Interviewer: The target is a histidine phosphotransferase from Paracoccaceae: MTDPAQQLAALVGSRLCHDLISPIGAIGNGVELMALDPRPKPAEIALLADSVASANARLRFFRIAFGVATQGQSTSRIEIVPLLGDLYRTGRIAVDWTSPVDLSRAEVKLAFLLILCAEHAIPTGGNIKVVHDDNGWHITAASPRLRHDSALWSLLDTPFGGPEVEPAQVQFPLAGLMLDHLARRVTVDVALTNLTISF

The starting nanobody is: EVQLVESGGGVVQPGRSLRLSCAASGFTFSTYNMHWVRQAPGKGLEWIGWISPRGLKAYNPSLKSLVTISRDDSTNTLYLQMNSLRAEDTAIYYCAREYKPSSSGILDYWGKGTLVTVSS

Backbone model:
């Protein structure tokens, strides 16, 4: 029987490789175009800079979401908000973040994993709002078309007892493991055009 | 063999409450996501909600104020509590097991259903 933790580690590796191939390819194409005409134009430099910024934002997001979160570590909203702004500047999903300035690194890791779960619920795009206040954490995905897959969402409380996941779904069992580690309970409230995760 | 047997249906007056049961056998009930689904006369299937092995739940938004799903793993029983019943809640109520090997959410085994009639 394959070790579930080893399977998750492999899935994270596959997810990282898959999600980074496109922005790295765009950077490579931009460099090739500049090599054909060595007099750089402002628009070409701007496009390349945008591709680099996007790749960097995704790397920083994945470091927080998939990386180690030591107990007692803190992180700052001042780092998080620009990161999310860079990552979601283009595309079909907008993310809003409202929180105190000082945040638990471990709770931010879980929140980032849950942002990835929320993205799965809005495959055609929409808005994700993250709020951390005195009542806890609330992550709301809003879209005209919601997808709620009970098999995946059940992994938030049974991360090893459910179905196998693909690399694009690895956030579900990882969030479940993080909830167990933090001894936190999760609720999911499904409405017609929005879904709210609370912990 | 997998079996799901619903019970607790019958005729009930509007505004009353009713609890349905689903007795499960032939599989390890405690490890499966379970669902309730209903079908009103002449209508299609309407999903009610699901419950995970450790109690994570979600409901059809149009029904969530009226229903509560629970499970008792010691008796292999799934429950649906329905409150403030209306005539439009008249339906056959099914319990169903979610297929575990896939993340597709397929319901692979269904009970035969129990009829609830809400009538004054």
């Amino acid at each position: 029987m394959t070790d579930p933790a080893q399977q998750l580690a492999a899935l994270v590796g596959s997810r990282l490789c898959h999600d980074l191939i496109s922005p790295i390819g765009a950077i490579g194409n931009g460099v090739e175009l500049m090599a054909l005409d060595p007099r750089p134009k402002p628009a070409e430099i701007a496009l390349l800079a945008d591709s680099v910024a996007s790749a960097n934002a995704r790397l920083r997001f994945f470091r927080i979401a998939f990386g180690v979160a030591t107990q007692g570590q803190s992180t700052s909203r001042i780092e998080i908000v620009p990161l999310l702004g860079d990552l979601y500047r283009t595309g079909r999903i907008a993310v809003d973040w409202t929180s105190p300035v000082d945040l638990s690194r471990a709770e931010v890791k879980l929140a980032f994993l849950l942002i990835l779960c929320a993205e799965h619920a809005i495959p055609t795009g929409g808005n994700i709002k993250v709020v951390h206040d005195d009542n806890g954490w609330h992550i709301t995905a809003a879209s005209p078309r919601l997808r709620h897959d009970s098999a995946l969402w059940s992994l938030l409380d049974t991360p090893f007892g459910g179905p196998e996941v693909e690399p694009a779904q690895v956030q579900f069992p990882l969030a479940g493991l993080m909830l167990d580690h933090l001894a936190r309970r999760v609720t999911v409230d499904v409405a017609l055009t929005n879904l709210t995760i609370s912990f | 063999e997998v079996q799901l047997v619903e019970s607790g249906g019958g005729v009930v007056q509007p505004g009353r409450s009713l609890r349905l049961s689903c007795a499960a056998s032939g599989f390890t009930f405690s490890t499966y996501n379970m669902h309730w689904v209903r079908q009103a006369p002449g209508k299609g299937l309407e999903w009610i909600g699901w419950i995970s092995p450790r109690g994570l739940k979600a409901y059809n938004p149009s029904l969530k104020s009226l229903v509560t799903i629970s499970r008792d793993d010691s008796t292999n029983t799934l429950y649906l509590q329905m409150n403030s019943l209306r005539a439009e809640d008249t339906a056959i109520y099914y319990c169903a097991r979610e297929y575990k090997p896939s993340s597709s959410g397929i319901l692979d085994y269904w009970g035969k259903g129990t009829l609830v009639t809400v009538s004054s």

All structures and binding effects here are computed predictions, not measurements.

Numbering sequentially along each chain, the binder's CDR3 Glu98 rests against target Ser150 and Ala151, hydrogen-bonding to the serine and the alanine's backbone. Would swapping our template, the starting design, for p.Glu98Ala improve binding?

Designer: No, it's a large predicted setback, with no reliable binding pose. Alanine's methyl cannot accept those hydrogen bonds, which probably anchor the loop.

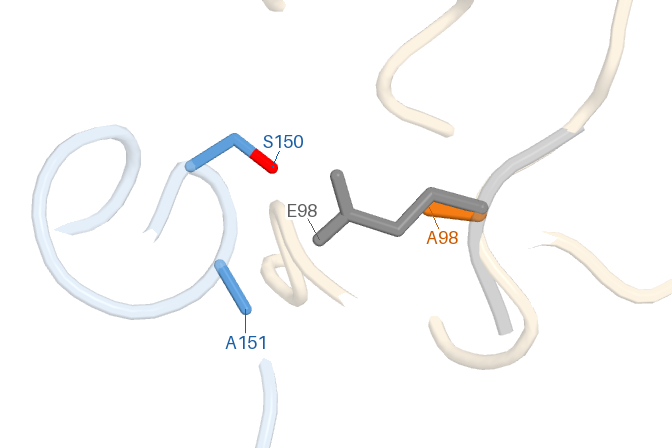
The p.Glu98Ala substitution overlaid on the template's pose, with the old side chain gray, the new one orange, and target Ser150 and Ala151 blue. In every panel, a dashed line is a polar contact in that particular model; the description keeps to bonds found in a majority of the models.

Interviewer: Binder Trp50, in CDR2, hydrogen-bonds to target His148 and lies against it, Ser150, Trp153 and Ser154. Rate p.Trp50Thr: helps, hurts, or neutral?

Designer: It hurts badly in the prediction, and no convincing complex forms. Threonine is probably too small to cover the surface that the indole ring spans.

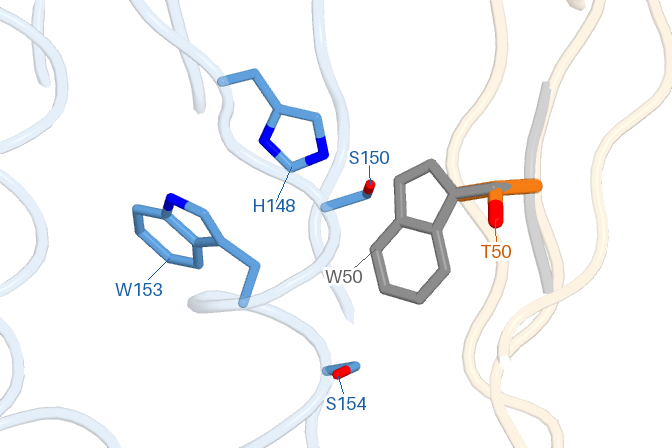
The p.Trp50Thr substitution on the template's pose, with target His148, Ser150, Trp153 and Ser154.

Interviewer: CDR2's Leu56 contacts target Asp157 and Val186, and its backbone hydrogen-bonds to that aspartate. If p.Leu56Ile were built, would it beat the template?

Designer: Probably not; it is predicted to fall far short, and its placement is uncertain. Isoleucine is the same size but branches nearer the backbone, so shape seems to matter.

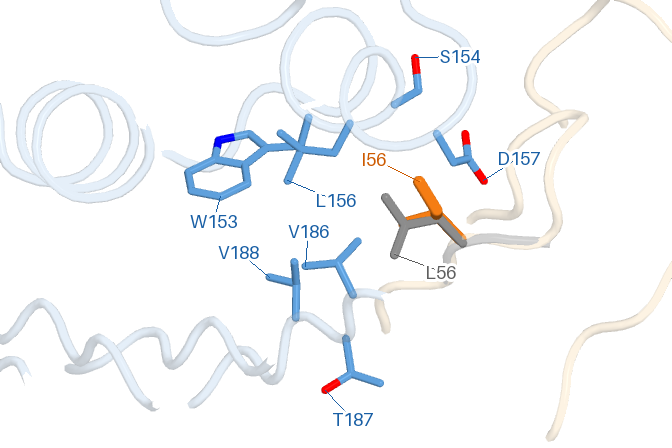
The p.Leu56Ile substitution on the template's pose, with target residues including Asp157 and Val186.

Interviewer: CDR3's Pro101 only grazes target Pro163. Where does p.Pro101Gly stand relative to the template?

Designer: Far ahead in predicted binding, so it becomes the template. Glycine also just grazes Pro163, while binder framework Lys64 gains a hydrogen bond to the backbone of target Val190. Local contacts don't explain the gain; removing proline's constraint may let the loop settle better.

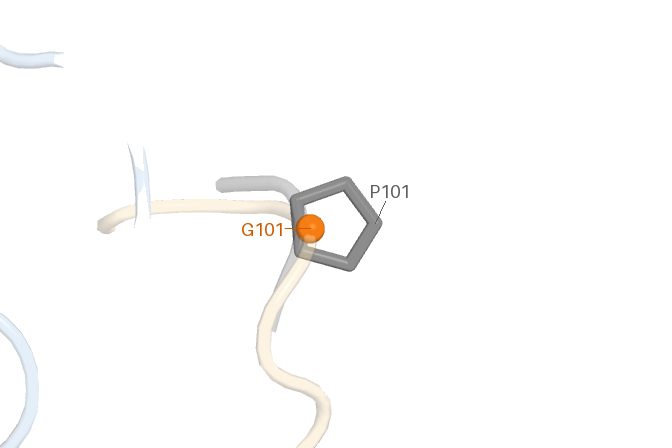
The p.Pro101Gly substitution, with no target residue close enough to draw.

Interviewer: In the same loop, Ser103 sits against target Leu152 and Pro163. Does p.Ser103Thr favour binding or disfavour it?

Designer: It is predicted to favour it, and joins Gly101 in the template. Threonine keeps both contacts, and its extra methyl plausibly suits these nonpolar neighbours.

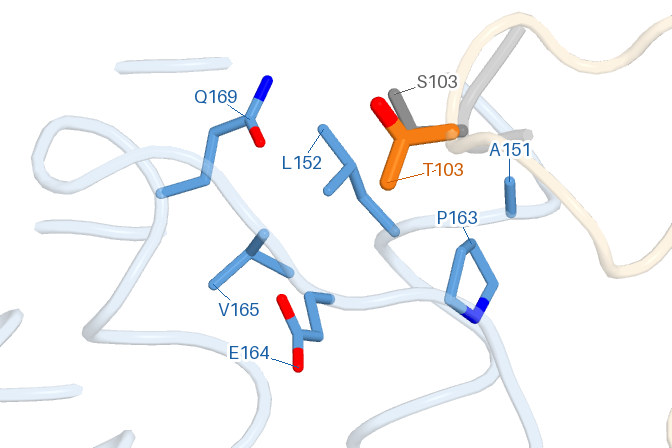
The p.Ser103Thr substitution, with target residues including Leu152, Pro163 and Val165.

Interviewer: CDR2's Ser52 hydrogen-bonds to target Asp157. Should I worry that p.Ser52Ala might wreck binding?

Designer: No, it is expected to enhance it, and the template takes it on. Alanine gives up the hydrogen bond but nestles against target Ser154 and Asp157. A snug methyl may be worth more here than a hydroxyl that must shed water to bind.

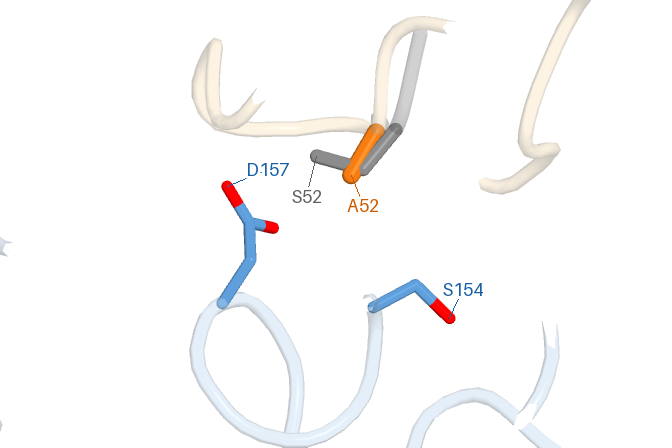
The p.Ser52Ala substitution, with target Ser154 and Asp157.

Interviewer: CDR2's Arg54 leans on target Asp157, shares hydrogen bonds with it, and forms a salt bridge with target Asp180. Would swapping the template for p.Arg54Leu improve binding?

Designer: No, the prediction is a major setback, without a dependable pose. Leucine has neither charge nor side-chain hydrogen-bond donors, which this acidic patch likely needs.

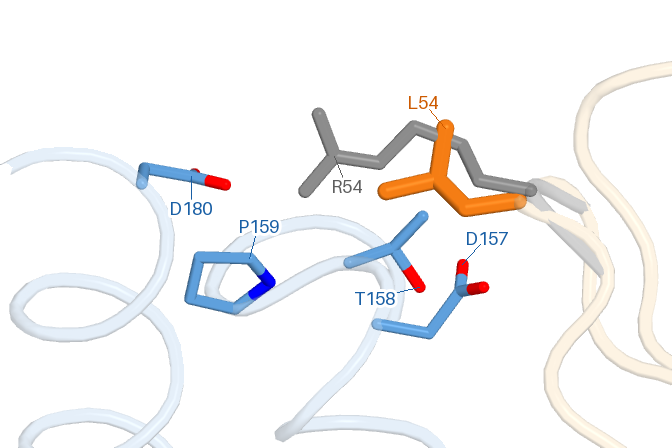
The p.Arg54Leu substitution on the template's pose, with target Asp157, Thr158, Pro159 and Asp180.

Interviewer: Binder Ala52 now touches target Ser154 and Asp157. Does p.Ala52Gly help, hurt, or make no difference?

Designer: It hurts predicted binding severely. Glycine hardly reaches Asp157 and loses Ser154, suggesting that the methyl fills useful space. Glycine may also loosen the loop.

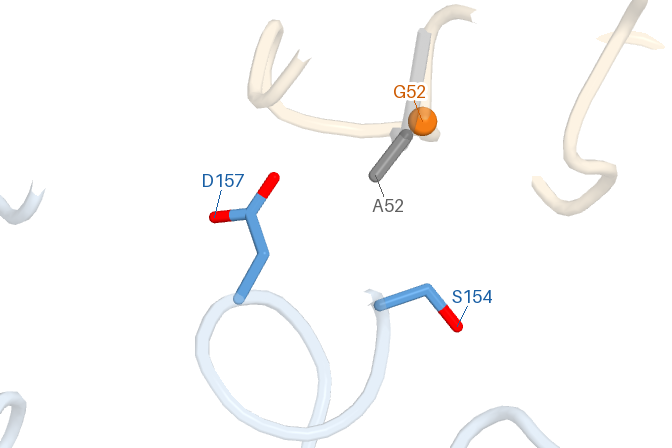
The p.Ala52Gly substitution, with target Ser154 and Asp157.

Interviewer: CDR3's Ser102 just brushes target Ala151 and Pro163. Assuming p.Ser102Phe were built, would it beat the template?

Designer: Probably not; its computed binding falls short. The ring makes only the same faint contacts, and binder Thr103 loses its packing against target Leu152. The added bulk may disturb that neighbour while offering nothing in return.

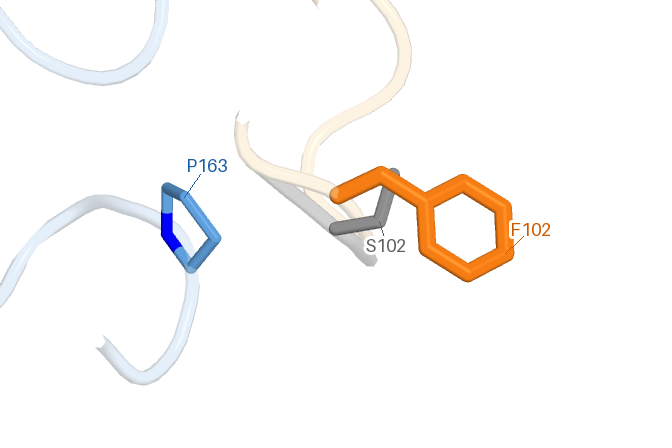
The p.Ser102Phe substitution, with target Pro163.

Interviewer: In the current template, Trp50 lies against target Ser150, Trp153 and Ser154. Where does p.Trp50Thr stand in this setting?

Designer: Far behind in the prediction, again with no trustworthy pose. This template's tryptophan has no hydrogen bond to target His148, so broad packing looks like its main contribution.

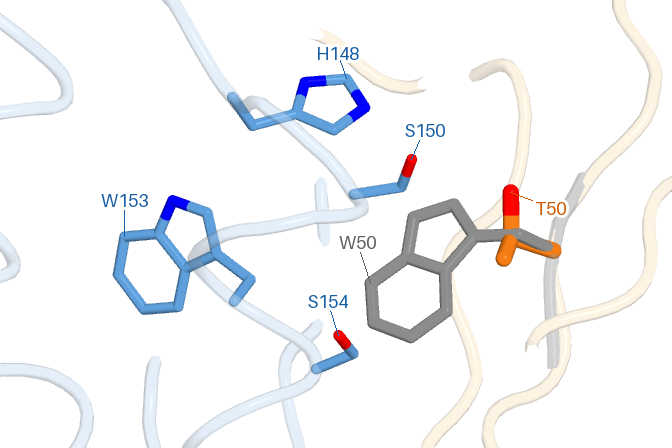
The p.Trp50Thr substitution on the current template's pose, with target His148, Ser150, Trp153 and Ser154.

Interviewer: Binder Leu56 now contacts target Asp157, Val186, Thr187 and Val188, keeping its backbone hydrogen bond. Does p.Leu56Ile favour or disfavour binding here?

Designer: It strongly disfavours it, as modelled. Isoleucine keeps that bond and touches target Leu156, Asp157 and Val186, but not Thr187 or Val188. Binder Trp50 gains contact with target His148, while binder Pro61 and Glu98 lose packing against target Val190 and Ser150, respectively. The different branching may shift how the whole nanobody sits.

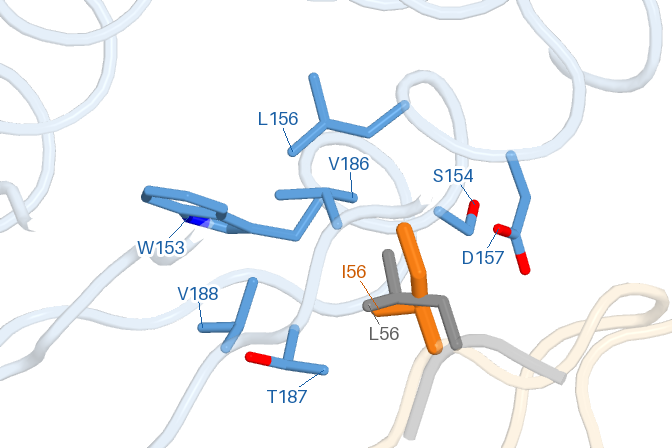
The p.Leu56Ile substitution, with target residues including Leu156, Asp157, Val186 and Val188.

Interviewer: CDR2's Pro53 rests on target Thr158. I'm worried p.Pro53Arg might wreck binding. Should I be?

Designer: Yes, in that binding is predicted to worsen. Arginine keeps Thr158 and adds a backbone hydrogen bond to target Asp157, and binder Trp50 picks up target His148. However, binder Gly55 loses its own backbone bond to Asp157, and binder Glu98 loses its packing against target Ser150 and its bond to target Ala151. Proline may hold CDR2 in a shape that supports these contacts.

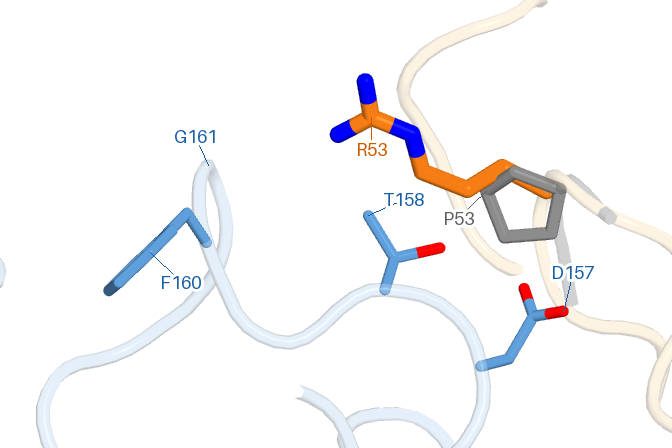
The p.Pro53Arg substitution, with target Asp157, Thr158, Phe160 and Gly161.

Interviewer: The template's Glu98 still touches and hydrogen-bonds to target Ser150 and Ala151. Would switching to p.Glu98Thr be an improvement?

Designer: No, it's a predicted setback. Threonine makes no lasting target contact, although binder Trp50 gains one with target His148. It is polar, but probably too short to replace glutamate.

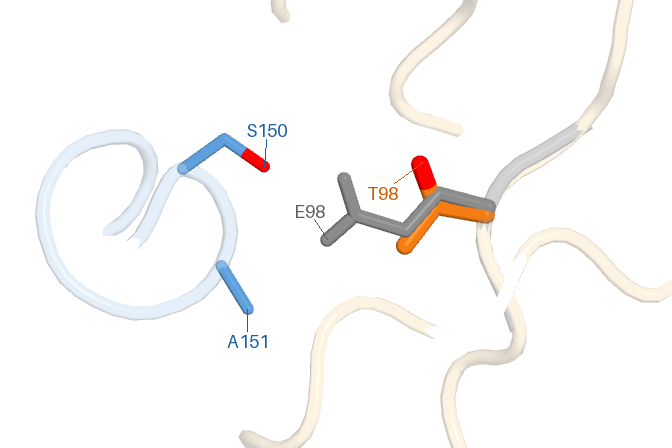
The p.Glu98Thr substitution, with target Ser150 and Ala151.

Interviewer: Take binder Leu56, between target Asp157 and the strand around Val188. How do you rate p.Leu56Phe?

Designer: It hurts computed binding greatly. The ring reaches target Trp153 and Leu156 and loses Thr187, keeping leucine's other contacts. That alone doesn't explain the drop, but alongside isoleucine it suggests a site fitted to leucine's shape.

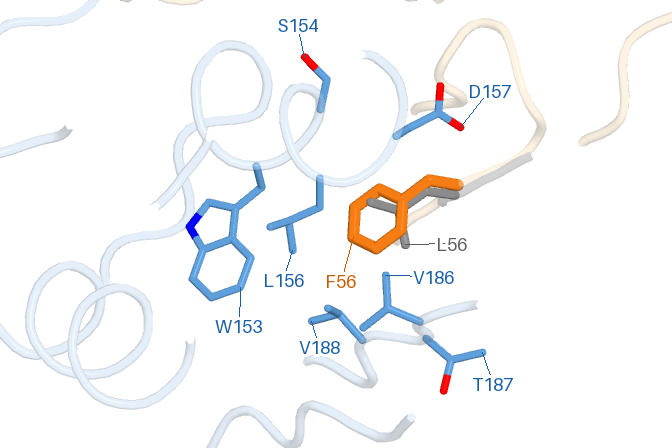
The p.Leu56Phe substitution, with target residues including Trp153, Leu156, Asp157 and Val188.

Interviewer: CDR3's Ser104 scarcely meets target Ala151. Would a p.Ser104Tyr design beat the template?

Designer: Probably not; they are predicted to be about even, so serine stays. Tyrosine likewise only skims Ala151, perhaps leaving its ring in solvent.

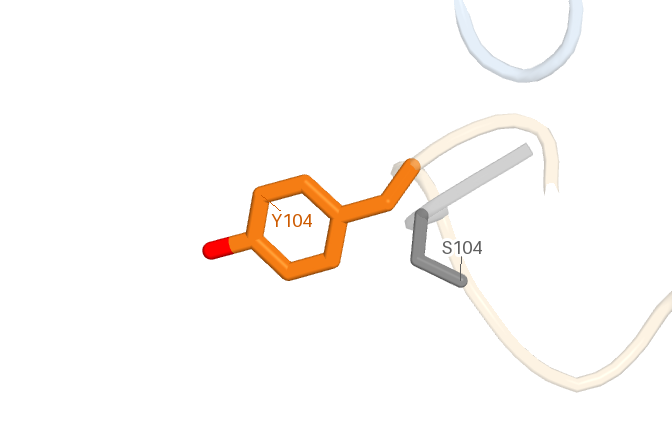
The p.Ser104Tyr substitution, with no target residue close enough to draw.

Interviewer: Next along the loop, Gly105 lightly touches target Ser150 and Ala151. Where does p.Gly105Ala stand?

Designer: About level with the template in predicted binding, so glycine stays. Alanine's backbone hydrogen-bonds to target Asp149, and binder Thr103 gains contact with target Val165. Why these additions bring no clear benefit is unexplained.

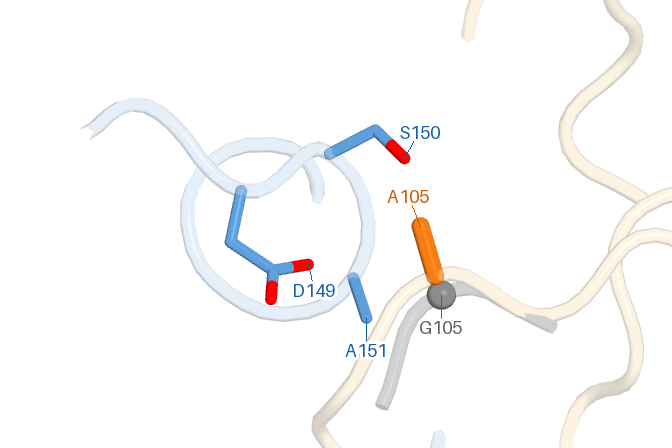
The p.Gly105Ala substitution, with target Asp149, Ser150 and Ala151.

Interviewer: Return to binder Ala52, against target Ser154 and Asp157. Does p.Ala52Arg favour binding or disfavour it?

Designer: It heavily disfavours it in the prediction, leaving no credible pose. Despite the nearby aspartate, there is probably no room for arginine.

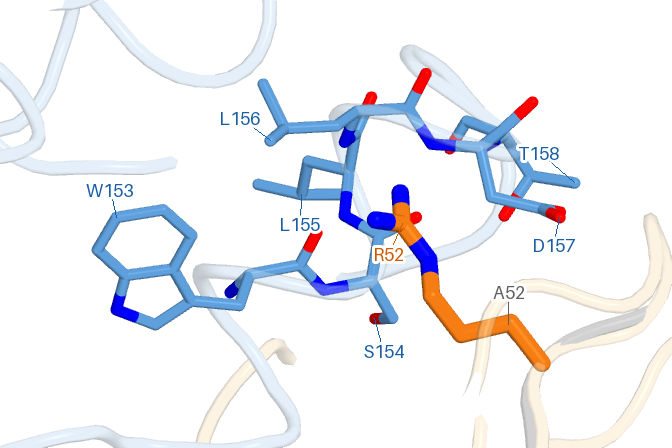
The p.Ala52Arg substitution on the template's pose, with target residues Trp153 through Thr158.

Interviewer: Which design is best overall?

Designer: The one combining p.Ser52Ala, p.Pro101Gly and p.Ser103Thr, which has a confidently modelled interface and is predicted to bind far better than the start: EVQLVESGGGVVQPGRSLRLSCAASGFTFSTYNMHWVRQAPGKGLEWIGWIAPRGLKAYNPSLKSLVTISRDDSTNTLYLQMNSLRAEDTAIYYCAREYKGSTSGILDYWGKGTLVTVSS

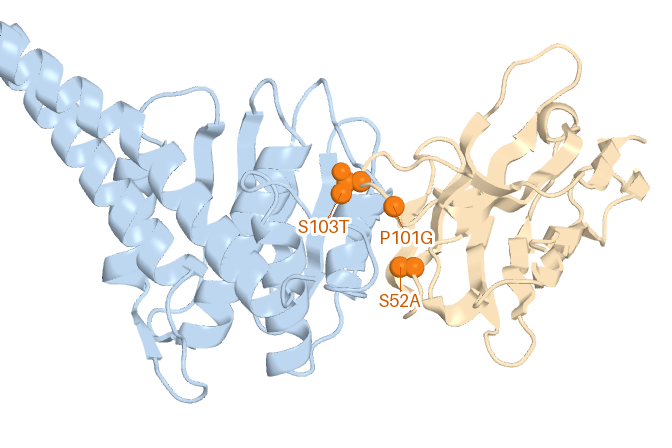
The final complex, with the target pale blue, the binder pale orange, and the substitutions at positions 52, 101 and 103 as orange spheres.

Interviewer: So what does this target want from a binder?

Designer: The predictions favour a broad aromatic, Trp50, against the target helix around Trp153; a positive Arg54 for target Asp157 and Asp180; Leu56 fitted beside the target strand; and Glu98, long enough to hydrogen-bond to target Ser150 and Ala151. Binder Asn33, Pro61 and Lys64 also make contacts, though no substitution tests them.

Around those anchors, they favour a small methyl at binder position 52, proline at 53, glycine at 101 and threonine at 103. Positions 104 and 105 tolerate the substitutions tried. They disfavour shortening the anchors, reshaping Leu56, emptying or overfilling position 52, and putting a bulky phenylalanine at 102.